Changes to a minibinder against a GNAT family N-acetyltransferase from Parvularculaceae

Target sequence: MSVILRKTDPQGDAEALHRIYGDAESCRYLPDPHFATVEETVSKLSEWVNGAPQSDWAIVFEGDVVGRVTIYEKPNGVWEIGIMVTPKTRGRGIAVAGCQEAIDRVDAASKPRRIIADIDPDNAGSIALFERLGFKLEGVLRKEWVTHLGVRDTCLYALIDDDPRPWRSA

Starting binder: MTELERYQEELTEAYREILREGGDKDEAWDYAEEFFRRRGIYQQRFARYRYEGKYYDAKLLEDEVKLVPASFRN

Backbone model:
């Protein structure tokens, strides 16, 4: 199975990505609730892409935009990854494939010492995804966020430059 | 230009100054973060900040610091 990553196009991808960002269940664990309109999705995608224009990617599977993955550099040189896929593409290895390709690109271009993932403890699917990618739990940060769900803990996961990338046997 | 846009420009200049002096990214960010303490922007955790009830990530694009609404909780 393979996916294609290409630069997120805020205007061109918004209709497809609104299936995520306009969906309440998909946005349950995000900082903000889902967006009411495609126009709001365009606006937010534009802001996000401007902050990481070389590492914010639409995930394309069989010609369809089915998700978004980004890995951005923090000012101290640590990187952070985020991944979302549409509900109907979950459970098919698409999110895993997208993350693997994104990490491979960033490893090749920038060789980050550390990539982190901020994961809600109740998001079992996301935890399983990042553990499958070889990320290791470093701790639970209690009462880290105030989101639309109220006060939330965070599981902090990391993948460092010394860690194996289990998919790279091919 | 918004207040956060002005802060972003000031952070970028401070960050660049330290890099130009031969500092590394940790040193540059330590110096630039001083600007947040002076402006009532509350640090949630490393390179993530809360301002007027919203979360922002400080993202590095080469030597430019971007303040972007937080989009990630996986």
């Amino acid at each position: 199975m393979s996916v294609i990553l290409r630069k997120t196009d805020p205007q061109g991808d918004a209709e497809a990505l609104h299936r995520i960002y306009g969906d309440a269940e998909s946005c349950r664990y995000l900082p903000d609730p889902h967006f009411a309109t495609v126009e709001e999705t365009v606006s937010k995608l534009s802001e996000w892409v401007n902050g990481a224009p070389q590492s914010d990617w639409a995930i394309v599977f069989e010609g369809d935009v089915v998700g978004r993955v980004t890995i951005y550099e923090k000012p101290n040189g640590v990187w952070e990854i985020g991944i979302m896929v549409t509900p109907k593409t979950r459970g098919r290895g698409i999110a895993v494939a997208g993350c693997q390709e994104a990490i491979d690109r960033v490893d090749a271009a920038s060789k980050p010492r550390r990539i982190i993932a901020d994961i809600d403890p109740d998001n079992a699917g996301s935890i399983a995804l990042f553990e499958r990618l070889g990320f290791k739990l470093e701790g639970v940060l209690r009462k880290e966020w105030v989101t639309h769900l109220g006060v939330r803990d965070t599981c902090l996961y990391a993948l460092i430059d010394d860690d194996p990338r289990p998919w790279r046997s091919a | 230009m918004t207040e956060l846009e002005r802060y972003q420009e000031e952070l970028t200049e401070a960050y660049r100054e330290i890099l130009r002096e031969g500092g590394d990214k940790d040193e540059a960010w330590d110096y630039a973060e001083e600007f947040f303490r002076r402006r009532g922007i509350y640090q949630q955790r490393f390179a993530r900040y809360r301002y007027e009830g919203k979360y922002y990530d400080a993202k590095l694009l080469e030597d430019e610091v971007k303040l972007v609404p937080a989009s990630f909780r996986n």

All structures here were computed rather than measured, so every effect on binding is a prediction.

The first candidate combined F46L and K66E. Binder loop residue F46 had rested against target N76, and K66, on strand 3, against target G51. The variant behaved in the model as a severely compromised binder. L46 reached target I116 and made a backbone hydrogen bond to target K74, while E66 only grazed the target. An acid near target E47 may have been unwelcome, but the changes could not be separated.

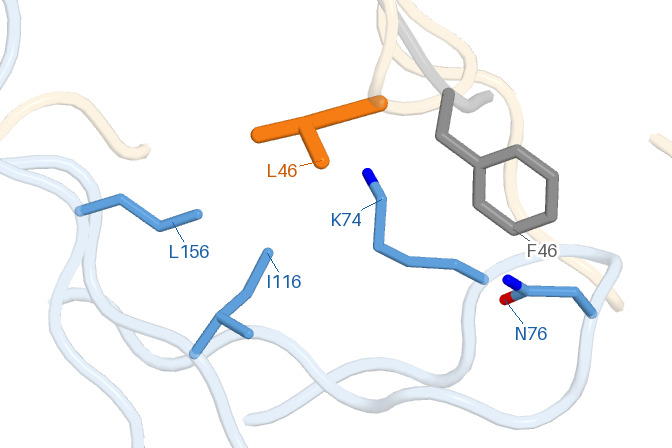
F46L beside target K74, N76, I116 and L156, with the old side chain gray, the new orange and target residues blue. Here and below, any dashes link polar atoms that lie close in one sampled model; the discussion ignores those that don't recur across predictions.

Next came the loop changes Q44E, A47Y and P69S. Q44 had hydrogen-bonded to the backbone of target E144, A47 had touched target K74 and P75, and P69, on strand 3 rather than in the loop, had met target E47 and W48. Together they rendered the binder far less potent in prediction. Y47 lay against target P75 and N76, and S69 gained hydrogen bonds to target K44 and E47. E44 lost contact, plausibly repelled by target E144.

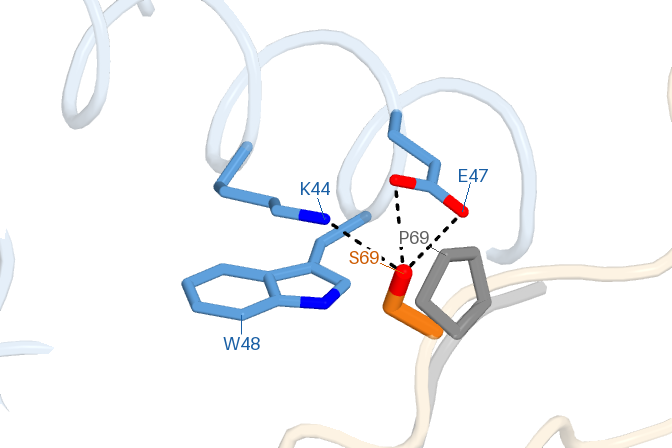
P69S beside target K44, E47 and W48.

Y15I and D57K followed. Y15, on helix 1, had contacted target P75; D57, on strand 2, had hydrogen-bonded to target Y72 near the like-charged E80. The variant was predicted to lose much affinity. K57 formed a salt bridge with target E80, but I15 fell out of contact. The lysine may have paid for sitting near target K74.

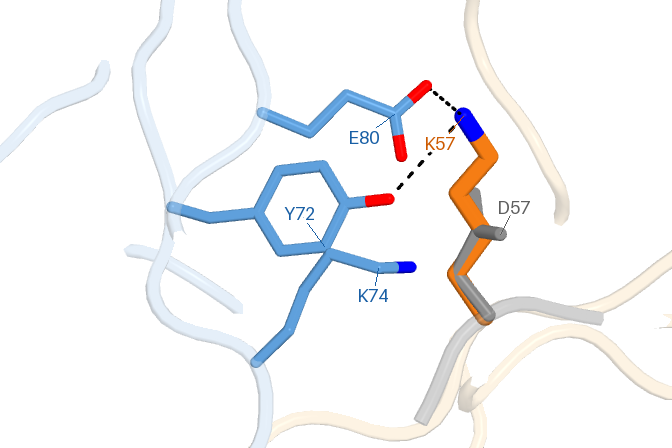
D57K beside target Y72, K74 and E80.

The next candidate carried W29Y, Y42R and Q44N. W29, on helix 2, had leaned on target P75, loop residue Y42 had no lasting contact, and Q44 had held target E144. These left the modelled hold tighter, and the candidate became the running best. Binder Y29 touched target K74 and P75, R42 stayed clear, and N44 brushed target E144. Binder D57 gained a salt bridge with target K74, while binder Y15 let go of target P75. The smaller ring perhaps let this target loop settle better, though no change was isolated.

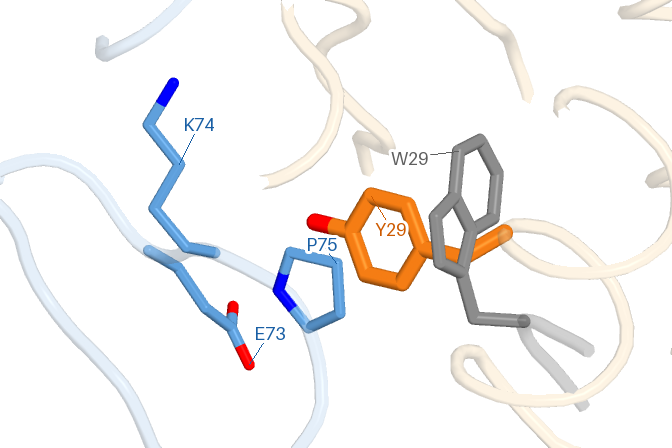
W29Y beside target E73, K74 and P75.

Y55R, P69A and F72R were then combined. Y55, on strand 2, had engaged target W145 and V146, P69 target K44, E47 and W48, and loop residue F72 the target strands at T70, Y72 and E80 to G82. Engagement likely faded sharply. The binder could not be placed reliably, leaving no new contacts to read; trading aromatic rings for charges may have removed important anchors.

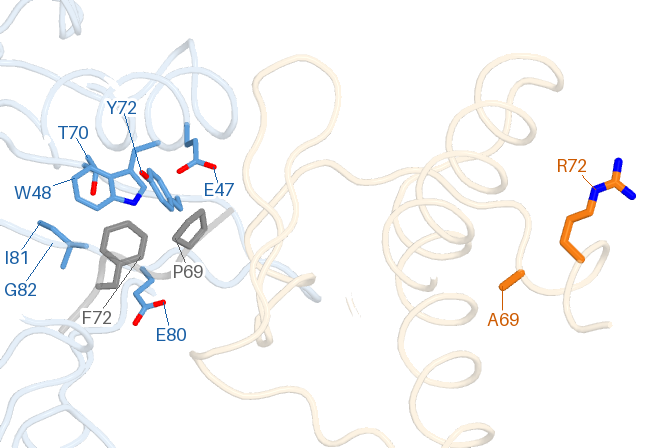
F72R and P69A laid onto the earlier pose, beside target E47, W48, T70, Y72 and E80 to G82.

Then came R48K, D57Y and K59F. R48, on strand 1, had paired with target E80 and touched W145; D57 had paired with target K74; and K59, on strand 2, had lain against target G51 and Y72. Binding was expected to decrease. K48 switched to target E144, Y57 touched target Y72 and K74, and F59 added target A52. The extra ring contacts apparently did not make up for the rearranged charge pairs.

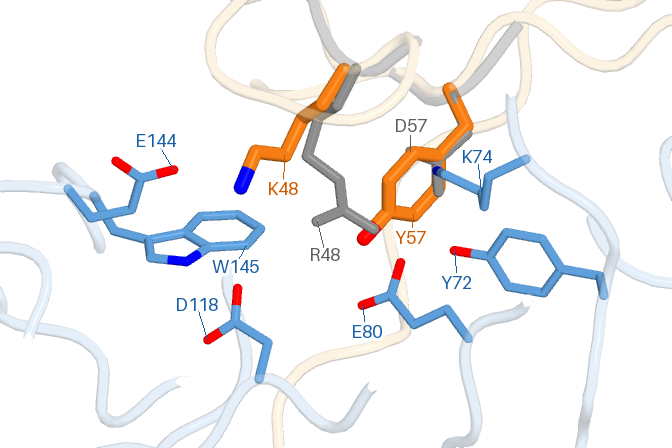
R48K and D57Y beside target Y72, K74, E80, D118, E144 and W145.

E27A and K59M came next. E27, on helix 2, had no regular partner, while K59 still lay against target G51 and Y72. The variant behaved as an improved binder in the model and became the running best. A27 stayed off the target and M59 kept the lysine's neighbours. Methionine probably suited this uncharged patch by offering similar reach without a charge to bury, although E27A may have contributed.

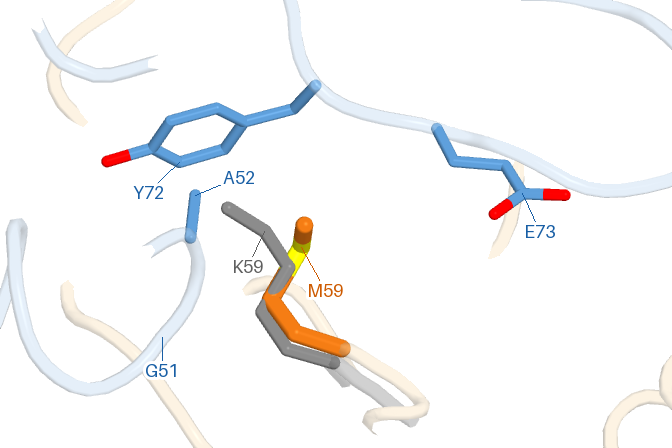
K59M beside target G51, A52, Y72 and E73.

The following candidate made Y29P, S71V and R73E. Binder Y29 had touched target K74 and P75. In the terminal loop, S71 had touched target W48, and R73 had formed salt bridges with target D118 and D120 amid target Y29, P31 and W145. The changes rendered the binder much less potent in prediction. P29 met target N76, V71 added target Y72, and E73 moved away to pair with target R68. The aspartates presumably rejected the reversed charge, and proline may have disturbed helix 2.

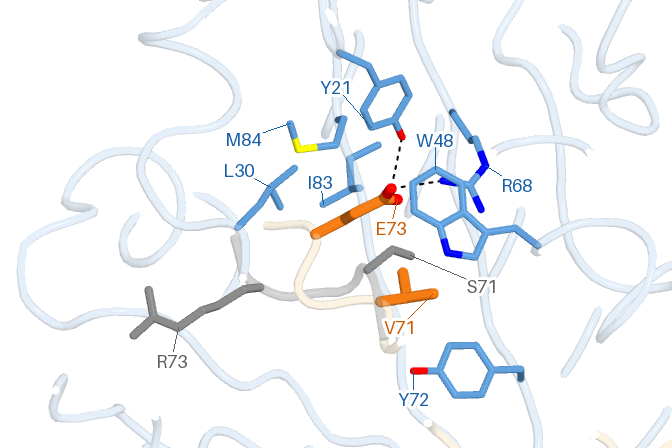
R73E and S71V, with the old binder laid onto the new pose, beside target Y21, L30, W48, R68, Y72, I83 and M84.

Y29F, A47V and F72E were tried together. Binder Y29 had met target K74 and P75, A47 target P75, and F72 target T70, Y72, E80 and G82. The variant was predicted to lose affinity. F29 and V47 kept the same partners, and E72 hydrogen-bonded to target T70 and the G82 backbone. Replacing a ring with an acid beside target E80 seemed the likeliest cost.

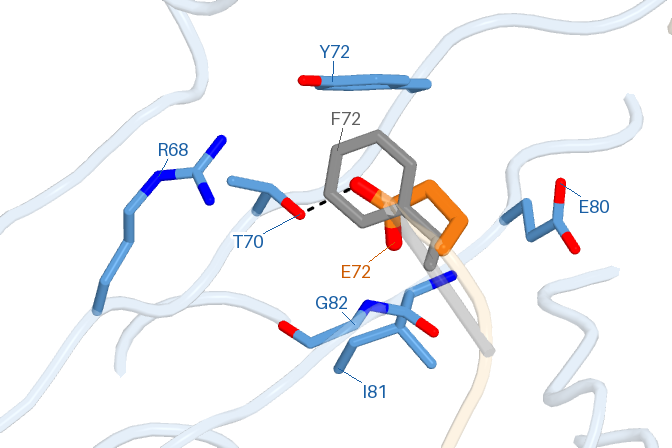
F72E beside target R68, T70, Y72, E80, I81 and G82.

Next were L61E, V68A and F72K. Loop residue L61 had touched target G51, V68 on strand 3 had touched target W48, and F72 occupied its site on the target strands. The predicted hold was looser. E61 shifted to target P53, A68 lost target W48, and K72 stretched along the same strands. Candidates with either charge at 72 had now suffered, suggesting a preference for the uncharged ring, though other changes always came along.

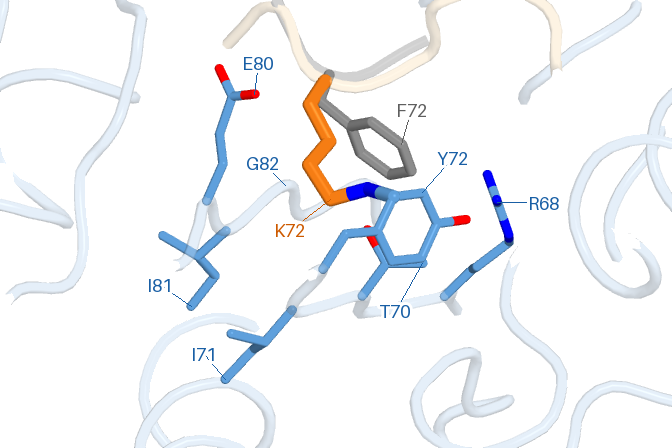
F72K beside target R68, T70 to Y72 and E80 to G82.

R45L, M59W and V68L followed. Loop residue R45 had paired with target D118 and E144 and touched L141, M59 had met target G51 and Y72, and V68 target W48. Engagement likely faded greatly. L45 kept target L141 but no salt bridges, W59 added target A52, and L68 left target W48 for E47 and G51. Lost charge pairing and ill-fitting bulk were both plausible causes.

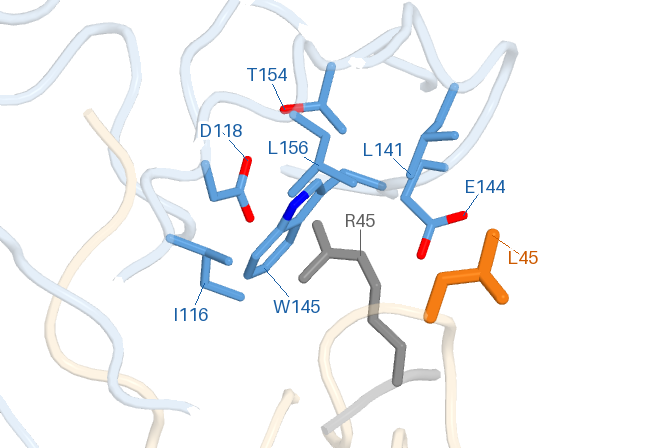
R45L beside target I116, D118, L141, E144, W145, T154 and L156.

Another candidate joined N44P, R45H and R50Q. In the running best, N44 had hydrogen-bonded to target E144, R45 had bridged target D118 and E144, and R50, on strand 1, had touched target V146. Binding was expected to decrease. P44 and H45 only skimmed the target and Q50 lost contact, so the binder probably gave up its grip around target E144 with nothing in return.

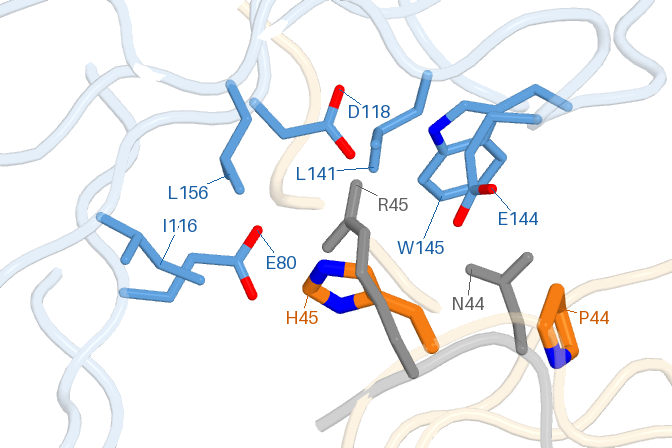
R45H and N44P beside target E80, I116, D118, L141, E144, W145 and L156.

E52R was then paired with D57N. Loop residue E52 had no steady partner, and D57 had sat between target K74 and E80. The variant behaved in the model as equivalent to the running best and was not kept. R52 stayed free, while N57 hydrogen-bonded to target K74. Losing the salt bridge may have been offset by relieving repulsion from target E80.

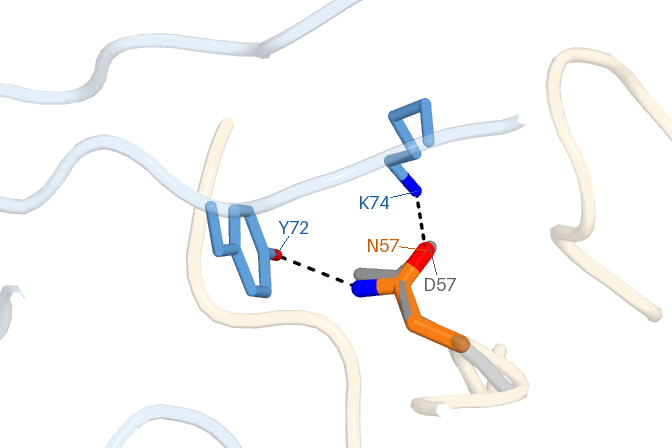
D57N beside target Y72 and K74.

D57N, again replacing the partner of target K74, was also combined with A58L, at a strand 2 position without stable contact. This rendered the binder about as potent as before in prediction, and the running best stood. N57 met target Y72 and K74, and L58 touched nothing consistently. Binder R45 lost its salt bridges as binder F46 gained target D118, L141 and E144, hinting that these contacts could substitute for one another.

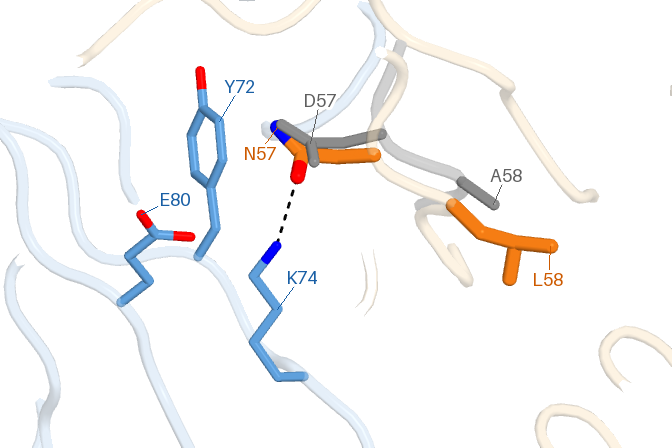
D57N and A58L beside target Y72, K74 and E80.

K54N and V68I came next. K54, on strand 2, had paired with target D32, and V68 had touched target W48. The variant was predicted to roughly keep the affinity of the running best, and was not carried forward. N54 nearly lost target D32, while I68 retained target W48 and added E47, G51 and Y72. Either the salt bridge mattered little or the added packing compensated.

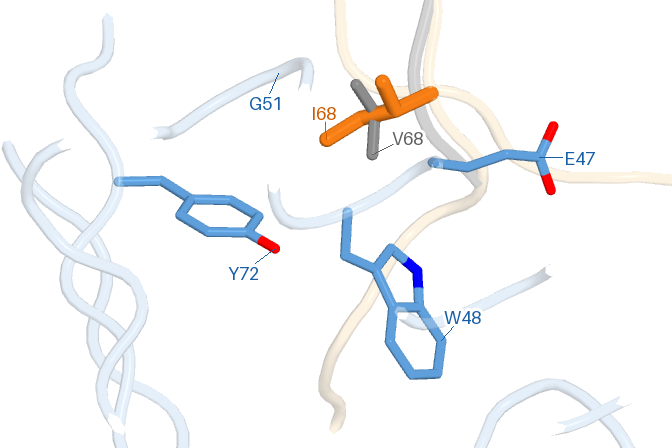
V68I beside target E47, W48, G51 and Y72.

R45G, R48P and M59Y were also tested. R45 had paired with target D118 and E144, R48 with target E80, and M59 had lain against target G51 and Y72. The modelled hold was far looser. G45 scarcely reached the target, P48 kept only target W145, and Y59 retained the methionine's partners. Removing both arginines probably left the acidic patch unmatched, and proline may have distorted strand 1.

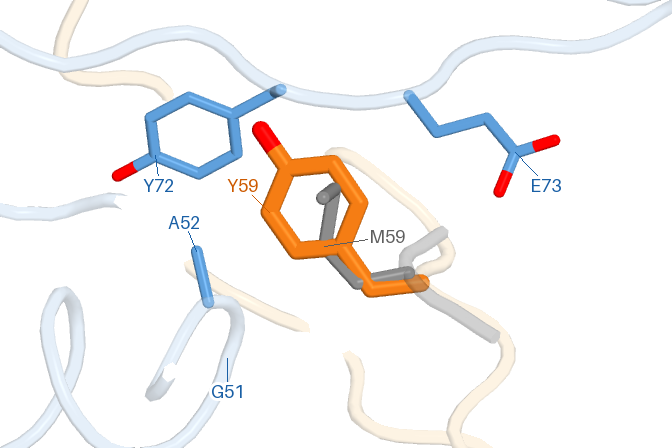
M59Y beside target G51, A52, Y72 and E73.

The best design overall carried E27A, W29Y, Y42R, Q44N and K59M, and was predicted to bind far better than the start, with a confidently modelled interface.

Final binder: MTELERYQEELTEAYREILREGGDKDAAYDYAEEFFRRRGIRQNRFARYRYEGKYYDAMLLEDEVKLVPASFRN

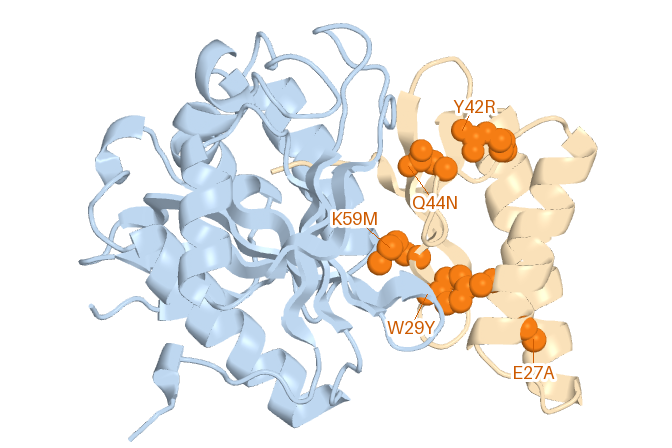
The final complex, target pale blue and binder pale orange, with side chains that differ from the start as orange spheres.

The predictions favored arginines at binder positions 45, 48 and 73, facing target E80, D118, D120 and E144, with the untested binder N74 hydrogen-bonding to the nearby target backbone. They favored aromatic rings at binder 72 against the target strands, 55 against target W145, and 29 and 46 around target K74 and P75. Elsewhere on the binder, modest side chains did best: methionine at 59, valine or isoleucine at 68 against target W48, aspartate or asparagine at 57, and asparagine at 44. They disfavored a charge at 72, an acid at 44 or 73, rings at 57 or 59, and new prolines. Since every candidate combined changes, these preferences remain inferences.